Scientist: The target is a thioredoxin-like protein from Algoriella.

Target sequence: MKNIQLIISFLIYNLCFGQLDLNQFNLQFQSNPKPILLYFYTDWCTYCKIQEKEIEQNKTIKTQLENDVYFLKINGESLDDINFLGKIYIAKSTQQKKNNHSFTLHFTEENEQINYPFWVIINEKQEVIGKYFGLIKNNQLDEILDKLTSIDRIN

Starting minibinder: NNNSEYESFDEFEERFENIVREYLENGDGFDEEELREQVRELHEEFAKDMSPEDAELMAYFYELLMDELDEELAELEEQ

Structure prediction before any mutation:
Amino acid sequence: MKNIQLIISFLIYNLCFGQLDLNQFNLQFQSNPKPILLYFYTDWCTYCKIQEKEIEQNKTIKTQLENDVYFLKINGESLDDINFLGKIYIAKSTQQKKNNHSFTLHFTEENEQINYPFWVIINEKQEVIGKYFGLIKNNQLDEILDKLTSIDRIN
Amino acid sequence: NNNSEYESFDEFEERFENIVREYLENGDGFDEEELREQVRELHEEFAKDMSPEDAELMAYFYELLMDELDEELAELEEQ
Repeated sequence: MKNIQLIISFLIYNLCFGQLDLNQFNLQFQSNPKPILLYFYTDWCTYCKIQEKEIEQNKTIKTQLENDVYFLKINGESLDDINFLGKIYIAKSTQQKKNNHSFTLHFTEENEQINYPFWVIINEKQEVIGKYFGLIKNNQLDEILDKLTSIDRIN
Repeated sequence: NNNSEYESFDEFEERFENIVREYLENGDGFDEEELREQVRELHEEFAKDMSPEDAELMAYFYELLMDELDEELAELEEQ
């Protein structure tokens, strides 16, 4: 019989990476501004499944997401209103008809095609400094996180 | 990006995890070479009828699952 203890470890090790509650984020940002990394997903998104698996198995990226930025994982078709830093974005989705959330659309141009995952980078001064549609592989994500945390390295 | 193959990827992951679980639960007669052959055959089974774009994505997903498996097996060896 192979190790039962290792079977338990393998199953537990596949836990999803943590995400910050939006209400908690709203409070923490006021006292400790840091860059914000918005990650919009949907429940039917294959690329999102792969993105999240890739992040989960990279301990360095997970640590950076937990400590160096505010990493916010948001359902882009949420049925709930979203309070982001005191501004309320109204949900338009229903169980019968999924729509991109008004918060999701806030970061898009008129008639822009949205592809999930959708990433938005906001600096500590609440300025949008980047956005991207699609899977970001770990080597690219590492570069993004390094730039967000190491401004002095650029100069 | 609108992914119509989500259910196939979810099923592939579930079956991959079940094969790994069987390996970890069954000691004698199911060795690492058989484990690797079974998951490789599973990947081929799912990829054979996929579009080129979906097959490429499935190959990447398979690589991620294999990297995770290799890490777990290496930890077993250290104990």

All structures and binding effects here are computed, not measured.

Is Asn3Met/Glu71Gln predicted to leave the target bound more firmly than the starting design does? The binder's Asn3 grazes target Trp44, and its Glu71 forms a salt bridge with target Lys59.

Colleague: Yes, more firmly, the predictions say, so this mutant becomes the reference. Met3 packs against Trp44, while Gln71 has no lasting contact. Covering the aromatic ring may outweigh the lost bridge.

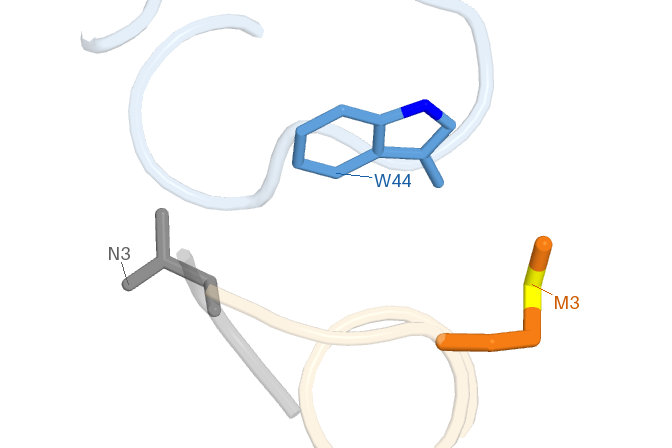
Asn3Met beside target Trp44, with the old side chain gray, the new orange and target residues blue. Each close-up shows one of several predicted models, with close polar atoms joined by dashes; a bond that most other predictions lack is treated as absent in the text.

Scientist: Rate Leu24Met/Phe61Ser/Asp67Glu for predicted binding. Leu24 contacts target Asn3 and Ile7, Phe61 rests on target Lys49, Ile50 and Lys53, and Asp67 skims target Gln57.

Colleague: Very harmful, most likely; no credible complex emerges. I suspect small, polar serine cannot fill the space Phe61 occupies.

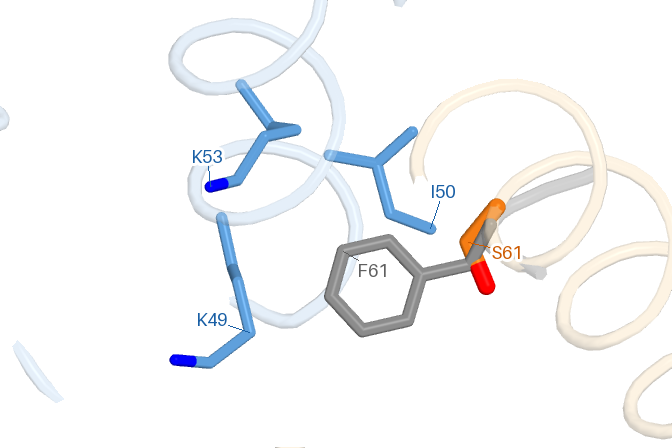
Phe61Ser overlaid near target Lys49, Ile50 and Lys53.

Scientist: Would Phe9Glu/Glu17Gly hurt the binder's modelled grip? Phe9 lies against target Thr46 and Ile50, and Glu17 brushes target Phe10 and Leu11.

Colleague: Yes, predicted binding weakens sharply, with no reliable placement. A charge beside nonpolar Ile50 could be costly, and glycine may destabilize the binder's first helix.

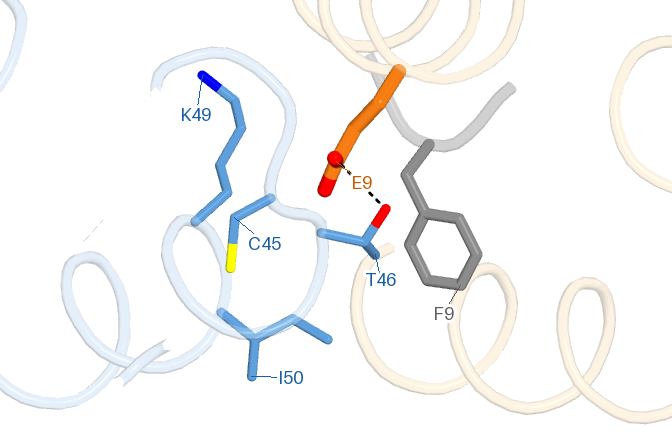
Phe9Glu near target Thr46 and Ile50.

Scientist: With Arg21Ile/Glu68Asp, is predicted binding tightened or loosened? Arg21 grazes target Ile7 and Leu11, while Glu68 packs on target Phe10 and pairs with target Lys53.

Colleague: Loosened, in the model. Ile21 stays marginal. Asp68 keeps the salt bridge but trades Phe10 for hydrogen bonds to target Tyr13 and Gln57. Glutamate's extra length may suit this spot better.

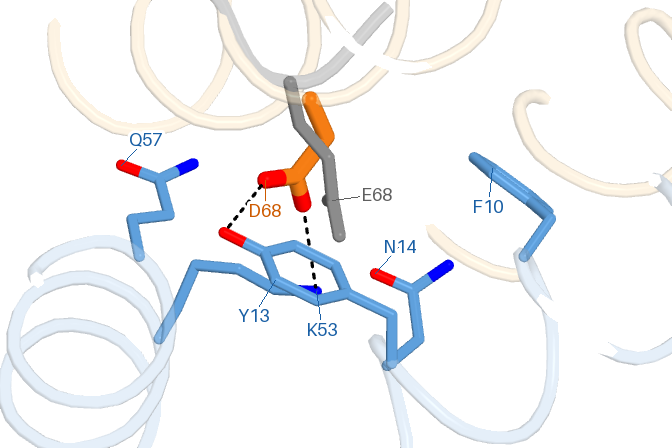
Glu68Asp among target Phe10, Tyr13, Lys53 and Gln57.

Scientist: Is computed binding worse or better with Glu13Ala/Arg21Val/Glu72Val? Glu13 bridges target Lys49 and Lys53, Arg21 skims target Ile7 and Leu11, and Glu72 leans on target Phe10.

Colleague: Far worse, by prediction, and the binder's position is uncertain. Alanine cannot pair with either lysine, and valines are poor helix formers, so several causes are plausible.

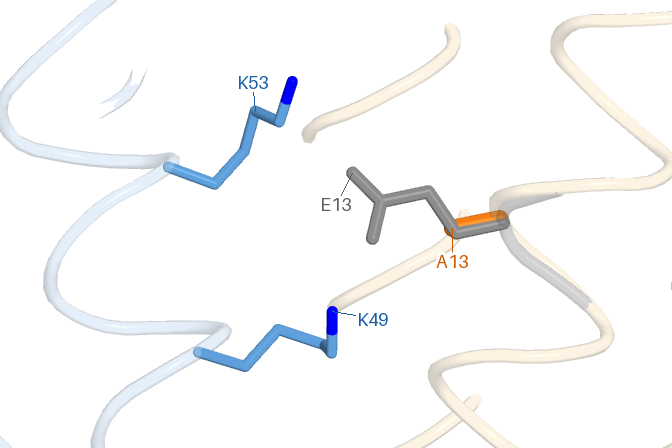
Glu13Ala overlaid near target Lys49 and Lys53.

Scientist: Following Asn1Lys/Glu13Phe, how does the binder compare? Asn1 touches target Thr46 and Tyr47, and Glu13 holds those two lysines.

Colleague: It is expected to bind much worse than the reference, again without a convincing pose. Both mutants lacking Glu13 suffer, which suggests its charge matters, though neither changes it alone.

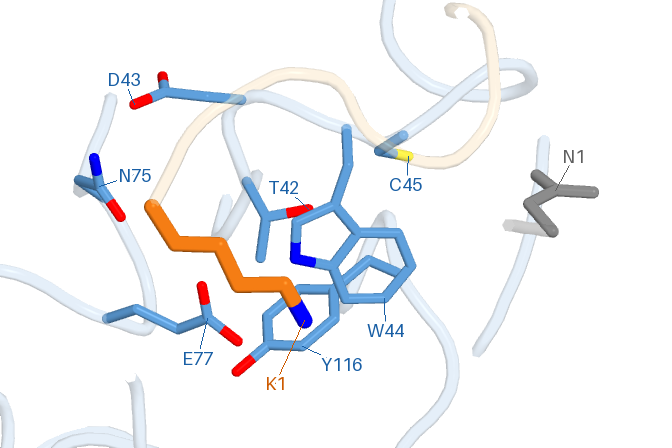
Asn1Lys overlaid near target Asp43, Trp44 and Cys45.

Scientist: I'm curious whether Met3Arg/Glu17Lys/Gly29Ala is expected to hold the target more firmly. Met3 covers target Trp44, Glu17 brushes target Phe10 and Leu11, and Gly29 sits in a loop without steady contact.

Colleague: Yes, predicted binding is firmer, and this is the new reference. Arg3 still packs on Trp44, Lys17 settles against target Leu11 and Tyr13, and Ala29 stays clear. Lysine's long hydrocarbon stem may help, but the credit can't be divided.

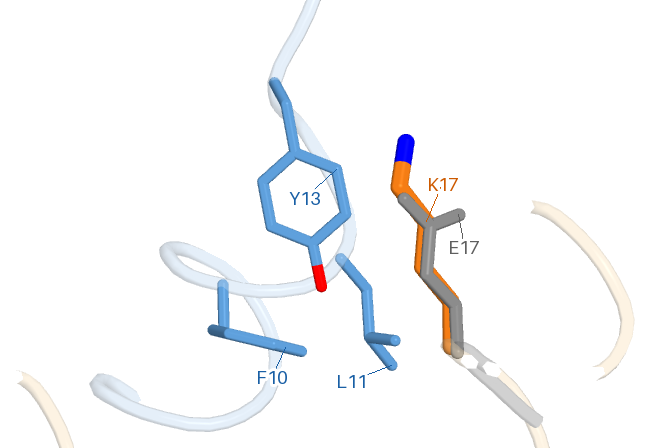
Glu17Lys beside target Phe10, Leu11 and Tyr13.

Scientist: How would you rate Arg21Met/Leu57Trp/Glu68Tyr? Arg21 now rests on target Leu11, Leu57 on target Tyr47 and Ile50, and Glu68 contacts target Phe10 and Lys53.

Colleague: Harmful, most likely. Met21 adds target Ile7 and Trp57 adds target Leu135. Tyr68 packs on target Phe10 and Tyr13 and hydrogen-bonds to the backbone of target Ser9, but gives up the Lys53 salt bridge. Perhaps extra packing cannot repay that.

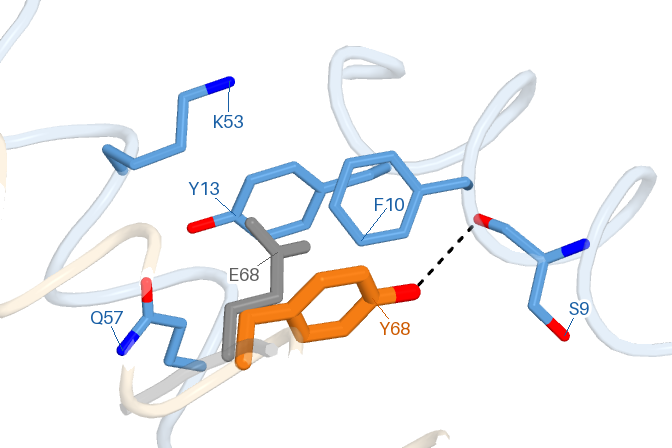
Glu68Tyr among target Ser9, Phe10, Tyr13 and Lys53.

Scientist: Would Asp10Glu/Leu24Arg/Leu64Arg hurt the predicted grip? Asp10 pairs with target Lys49, Leu24 meets target Ile7, and Leu64 nestles against target Lys53, Glu54 and Gln57.

Colleague: Yes, severely, in the model, which finds no dependable complex. Two leucines become charged, probably spoiling their packing.

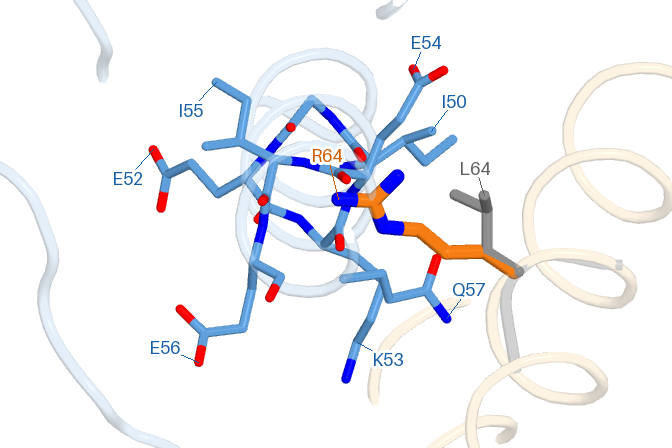
Leu64Arg overlaid near target Lys53, Glu54 and Gln57.

Scientist: Does Asp67Asn/Glu72Phe tighten or loosen modelled binding? Asp67 grazes target Gln57, and Glu72 lies on target Phe10.

Colleague: It loosens predicted binding. Asn67 remains peripheral, while Phe72 spreads across target Leu6, Ile7 and Phe10. That looks like a good match, so the contacts don't explain the decline.

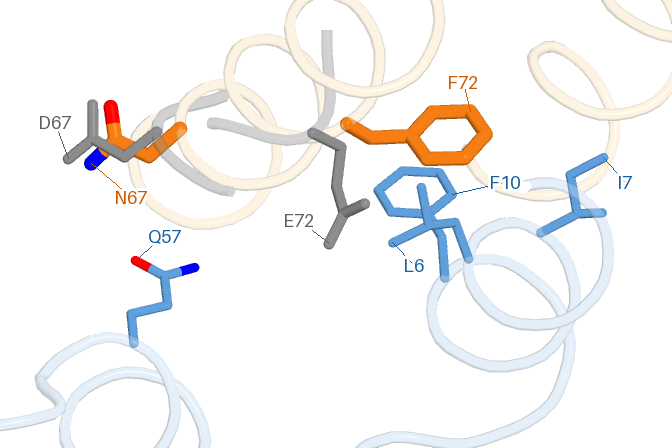
Glu72Phe and Asp67Asn with target Leu6, Ile7, Phe10 and Gln57.

Scientist: Is predicted binding worse or better with Glu53Arg/Tyr60Arg/Gln71Met? Glu53 skims target Tyr47 and Gln71 target Gln57. Tyr60 packs on target Ile50 and Lys137 and hydrogen-bonds to target Glu54.

Colleague: Worse, as computed. Arg53 hydrogen-bonds to Tyr47, and Met71 has no steady partner. Arg60 keeps Ile50 and forms a salt bridge with Glu54 but loses Lys137, while the binder's Phe9 slips off Ile50. The lost packing may outweigh the polar gains.

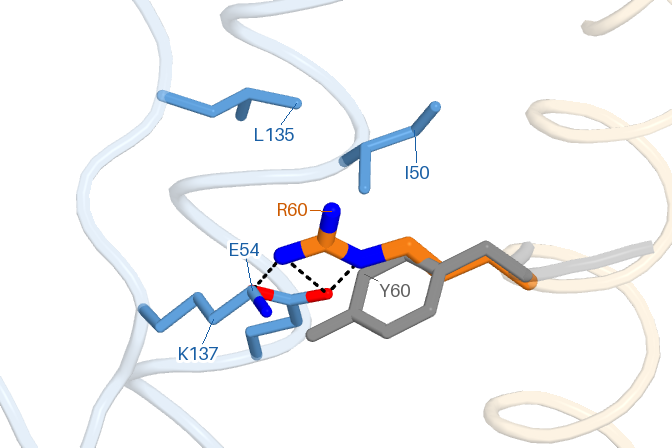
Tyr60Arg among target Ile50, Glu54 and Lys137.

Scientist: How does the binder compare after Asn1Gly/Tyr6Gly/Leu24Val? Asn1 now has no stable contact, and Leu24 touches target Ile7. Tyr6 packs on target Trp44, Cys45 and Lys49, with a backbone hydrogen bond to target Thr46.

Colleague: It is predicted to bind far worse than the reference. Gly1 stays free and Val24 adds target Ile4, but Gly6 makes only a backbone bond to Trp44. The binder's Glu5, Phe9 and Glu13 also lose contacts, suggesting that tyrosine seats this part of the helix.

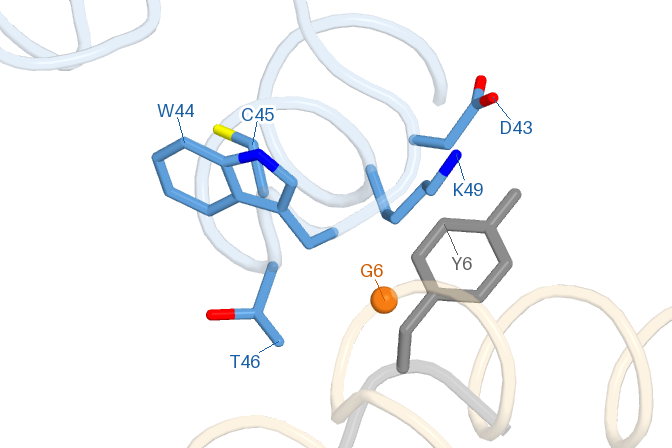
Tyr6Gly near target Trp44, Cys45, Thr46 and Lys49.

Scientist: Is Arg3Gly/Asp10Leu/Phe61Arg expected to leave the target bound more firmly? Arg3 covers target Trp44, Asp10 pairs with target Lys49, and Phe61 lies across target Lys49, Ile50 and Lys53.

Colleague: No, much less firmly by prediction, with no trustworthy pose. Removing an acid and adding arginine beside two lysines probably creates repulsion, and glycine cannot cover Trp44.

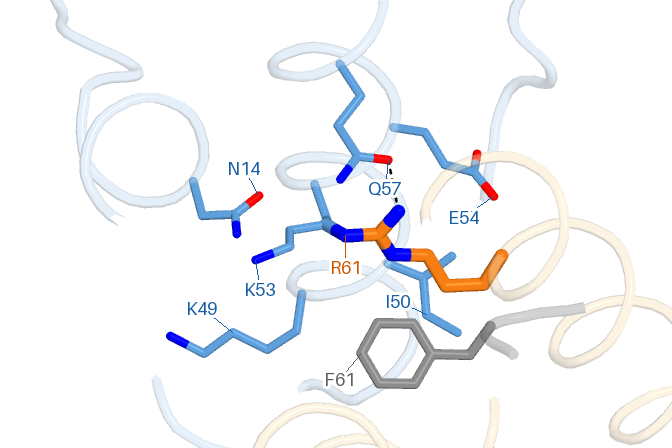
Phe61Arg near target Lys49, Ile50 and Lys53.

Scientist: Rate Tyr6Trp/Tyr60Trp/Glu72Met. Tyr6 contacts target Trp44, Cys45, Thr46 and Lys49, Tyr60 target Ile50, Glu54 and Lys137, and Glu72 target Phe10.

Colleague: Very harmful, most likely. Trp60 keeps its partners and adds target Leu135, but Trp6 loses Lys49, Met72 leaves Phe10, and the binder's Leu76 leaves target Leu6. The larger rings may disturb the fit. Notably, neither replacement for Tyr6 packs on Lys49.

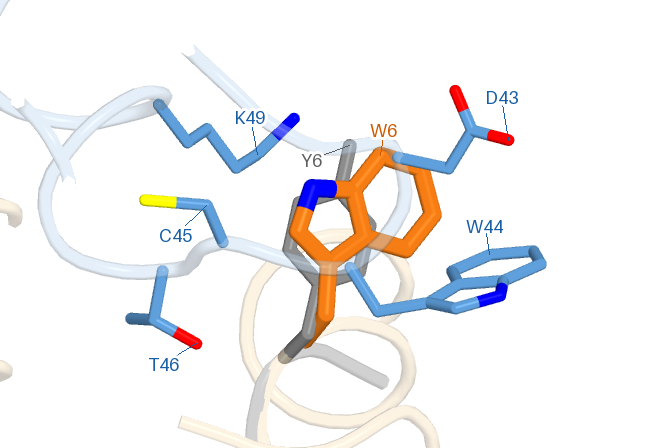
Tyr6Trp near target Trp44, Cys45, Thr46 and Lys49.

Scientist: Would Glu5Leu/Glu25Met hurt the modelled grip? Glu5 packs on and hydrogen-bonds to target Thr46, and Glu25 brushes target Ile7.

Colleague: No, predicted binding holds about steady, so the reference stays. Leu5 keeps the packing without the hydrogen bond, which therefore seems dispensable. Met25 only skims target Asn3 and Ile7.

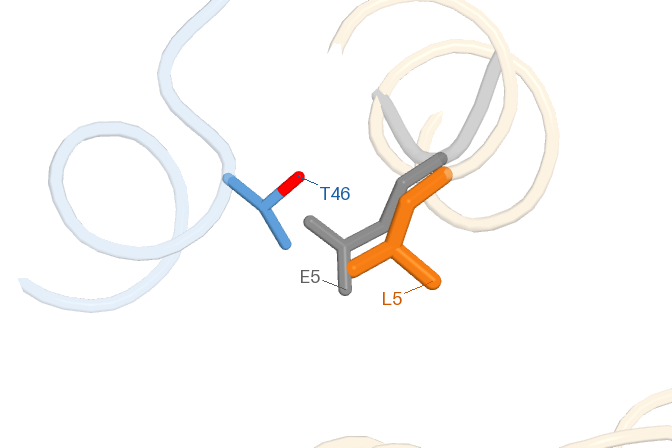
Glu5Leu beside target Thr46.

Scientist: With Glu7Trp/Phe9Thr/Arg21Val, is computed binding tightened or loosened? Glu7 grazes target Trp44, Phe9 sits on target Thr46 and Ile50, and Arg21 on target Leu11.

Colleague: Greatly loosened, by the look of it; the model cannot place the binder reliably. Like glutamate earlier, threonine probably cannot replace Phe9's broad nonpolar face, though the other swaps may contribute.

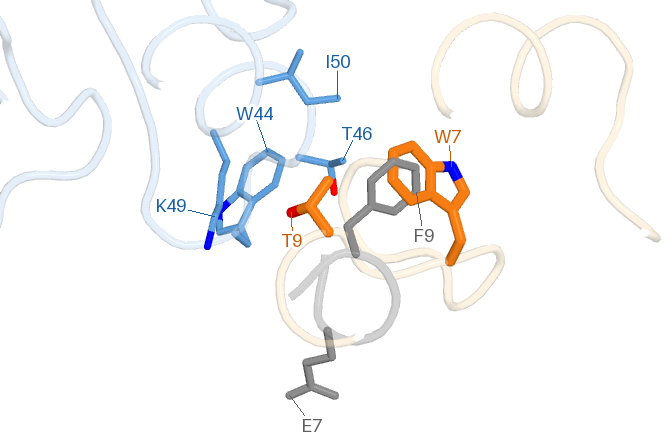
Phe9Thr and Glu7Trp near target Trp44, Thr46 and Ile50.

Scientist: Is binding expected to be worse or better with Lys17Leu/Glu53Ile/Leu64Glu? Lys17 rests on target Leu11 and Tyr13, Glu53 skims target Tyr47, and Leu64 packs on target Lys53, Glu54 and Gln57.

Colleague: Much worse, the predictions say, with no convincing complex. Mutants with either charge at position 64 fare badly, hinting that it needs a nonpolar side chain.

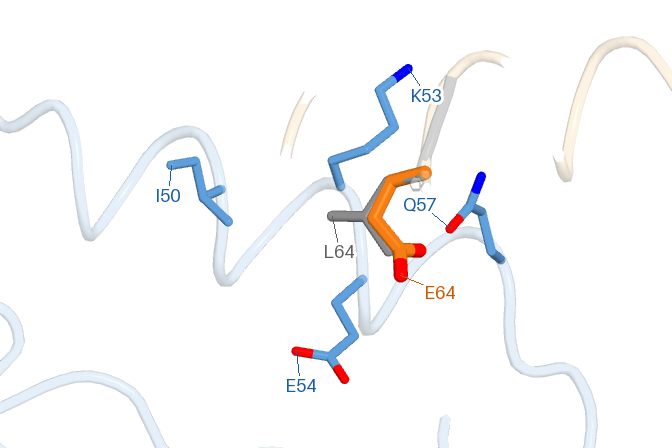
Leu64Glu overlaid near target Lys53, Glu54 and Gln57.

Scientist: Which design comes out best?

Colleague: The current reference, which carries Asn3Arg/Glu17Lys/Gly29Ala/Glu71Gln relative to the start. It has a confidently modelled interface and better predicted binding.

Final sequence: NNRSEYESFDEFEERFKNIVREYLENGDAFDEEELREQVRELHEEFAKDMSPEDAELMAYFYELLMDELDQELAELEEQ

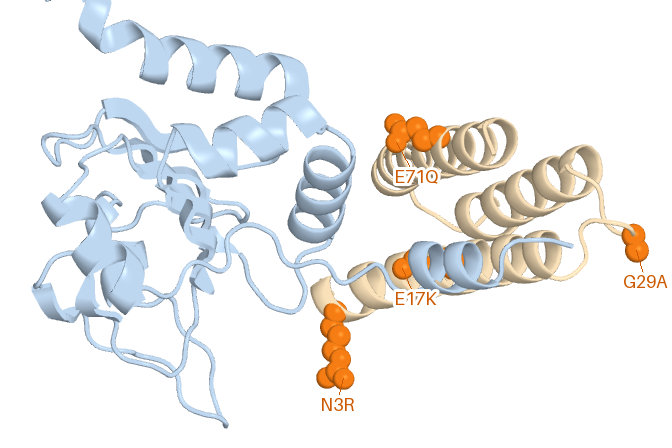
The final complex, target pale blue and binder pale orange, with side chains that differ from the start as orange spheres.

Scientist: So what does this target want from a binder?

Colleague: The predictions favor nonpolar packing around target Ile50, supplied by the binder's Phe9, Leu57, Tyr60 and Phe61, with Leu64 alongside and Tyr6 spanning target Trp44 to Lys49. They favor acids at binder positions 10, 13 and 68, facing target Lys49 and Lys53. Long side chains seem welcome at position 3, against target Trp44, and lysine at 17, against target Leu11 and Tyr13. Positions 5 and 25 look tolerant.

They disfavor shrinking or charging the central nonpolar residues, stripping those acids, or adding bulk merely to gain contacts. Since every mutant combines swaps, these preferences for individual positions remain inferences.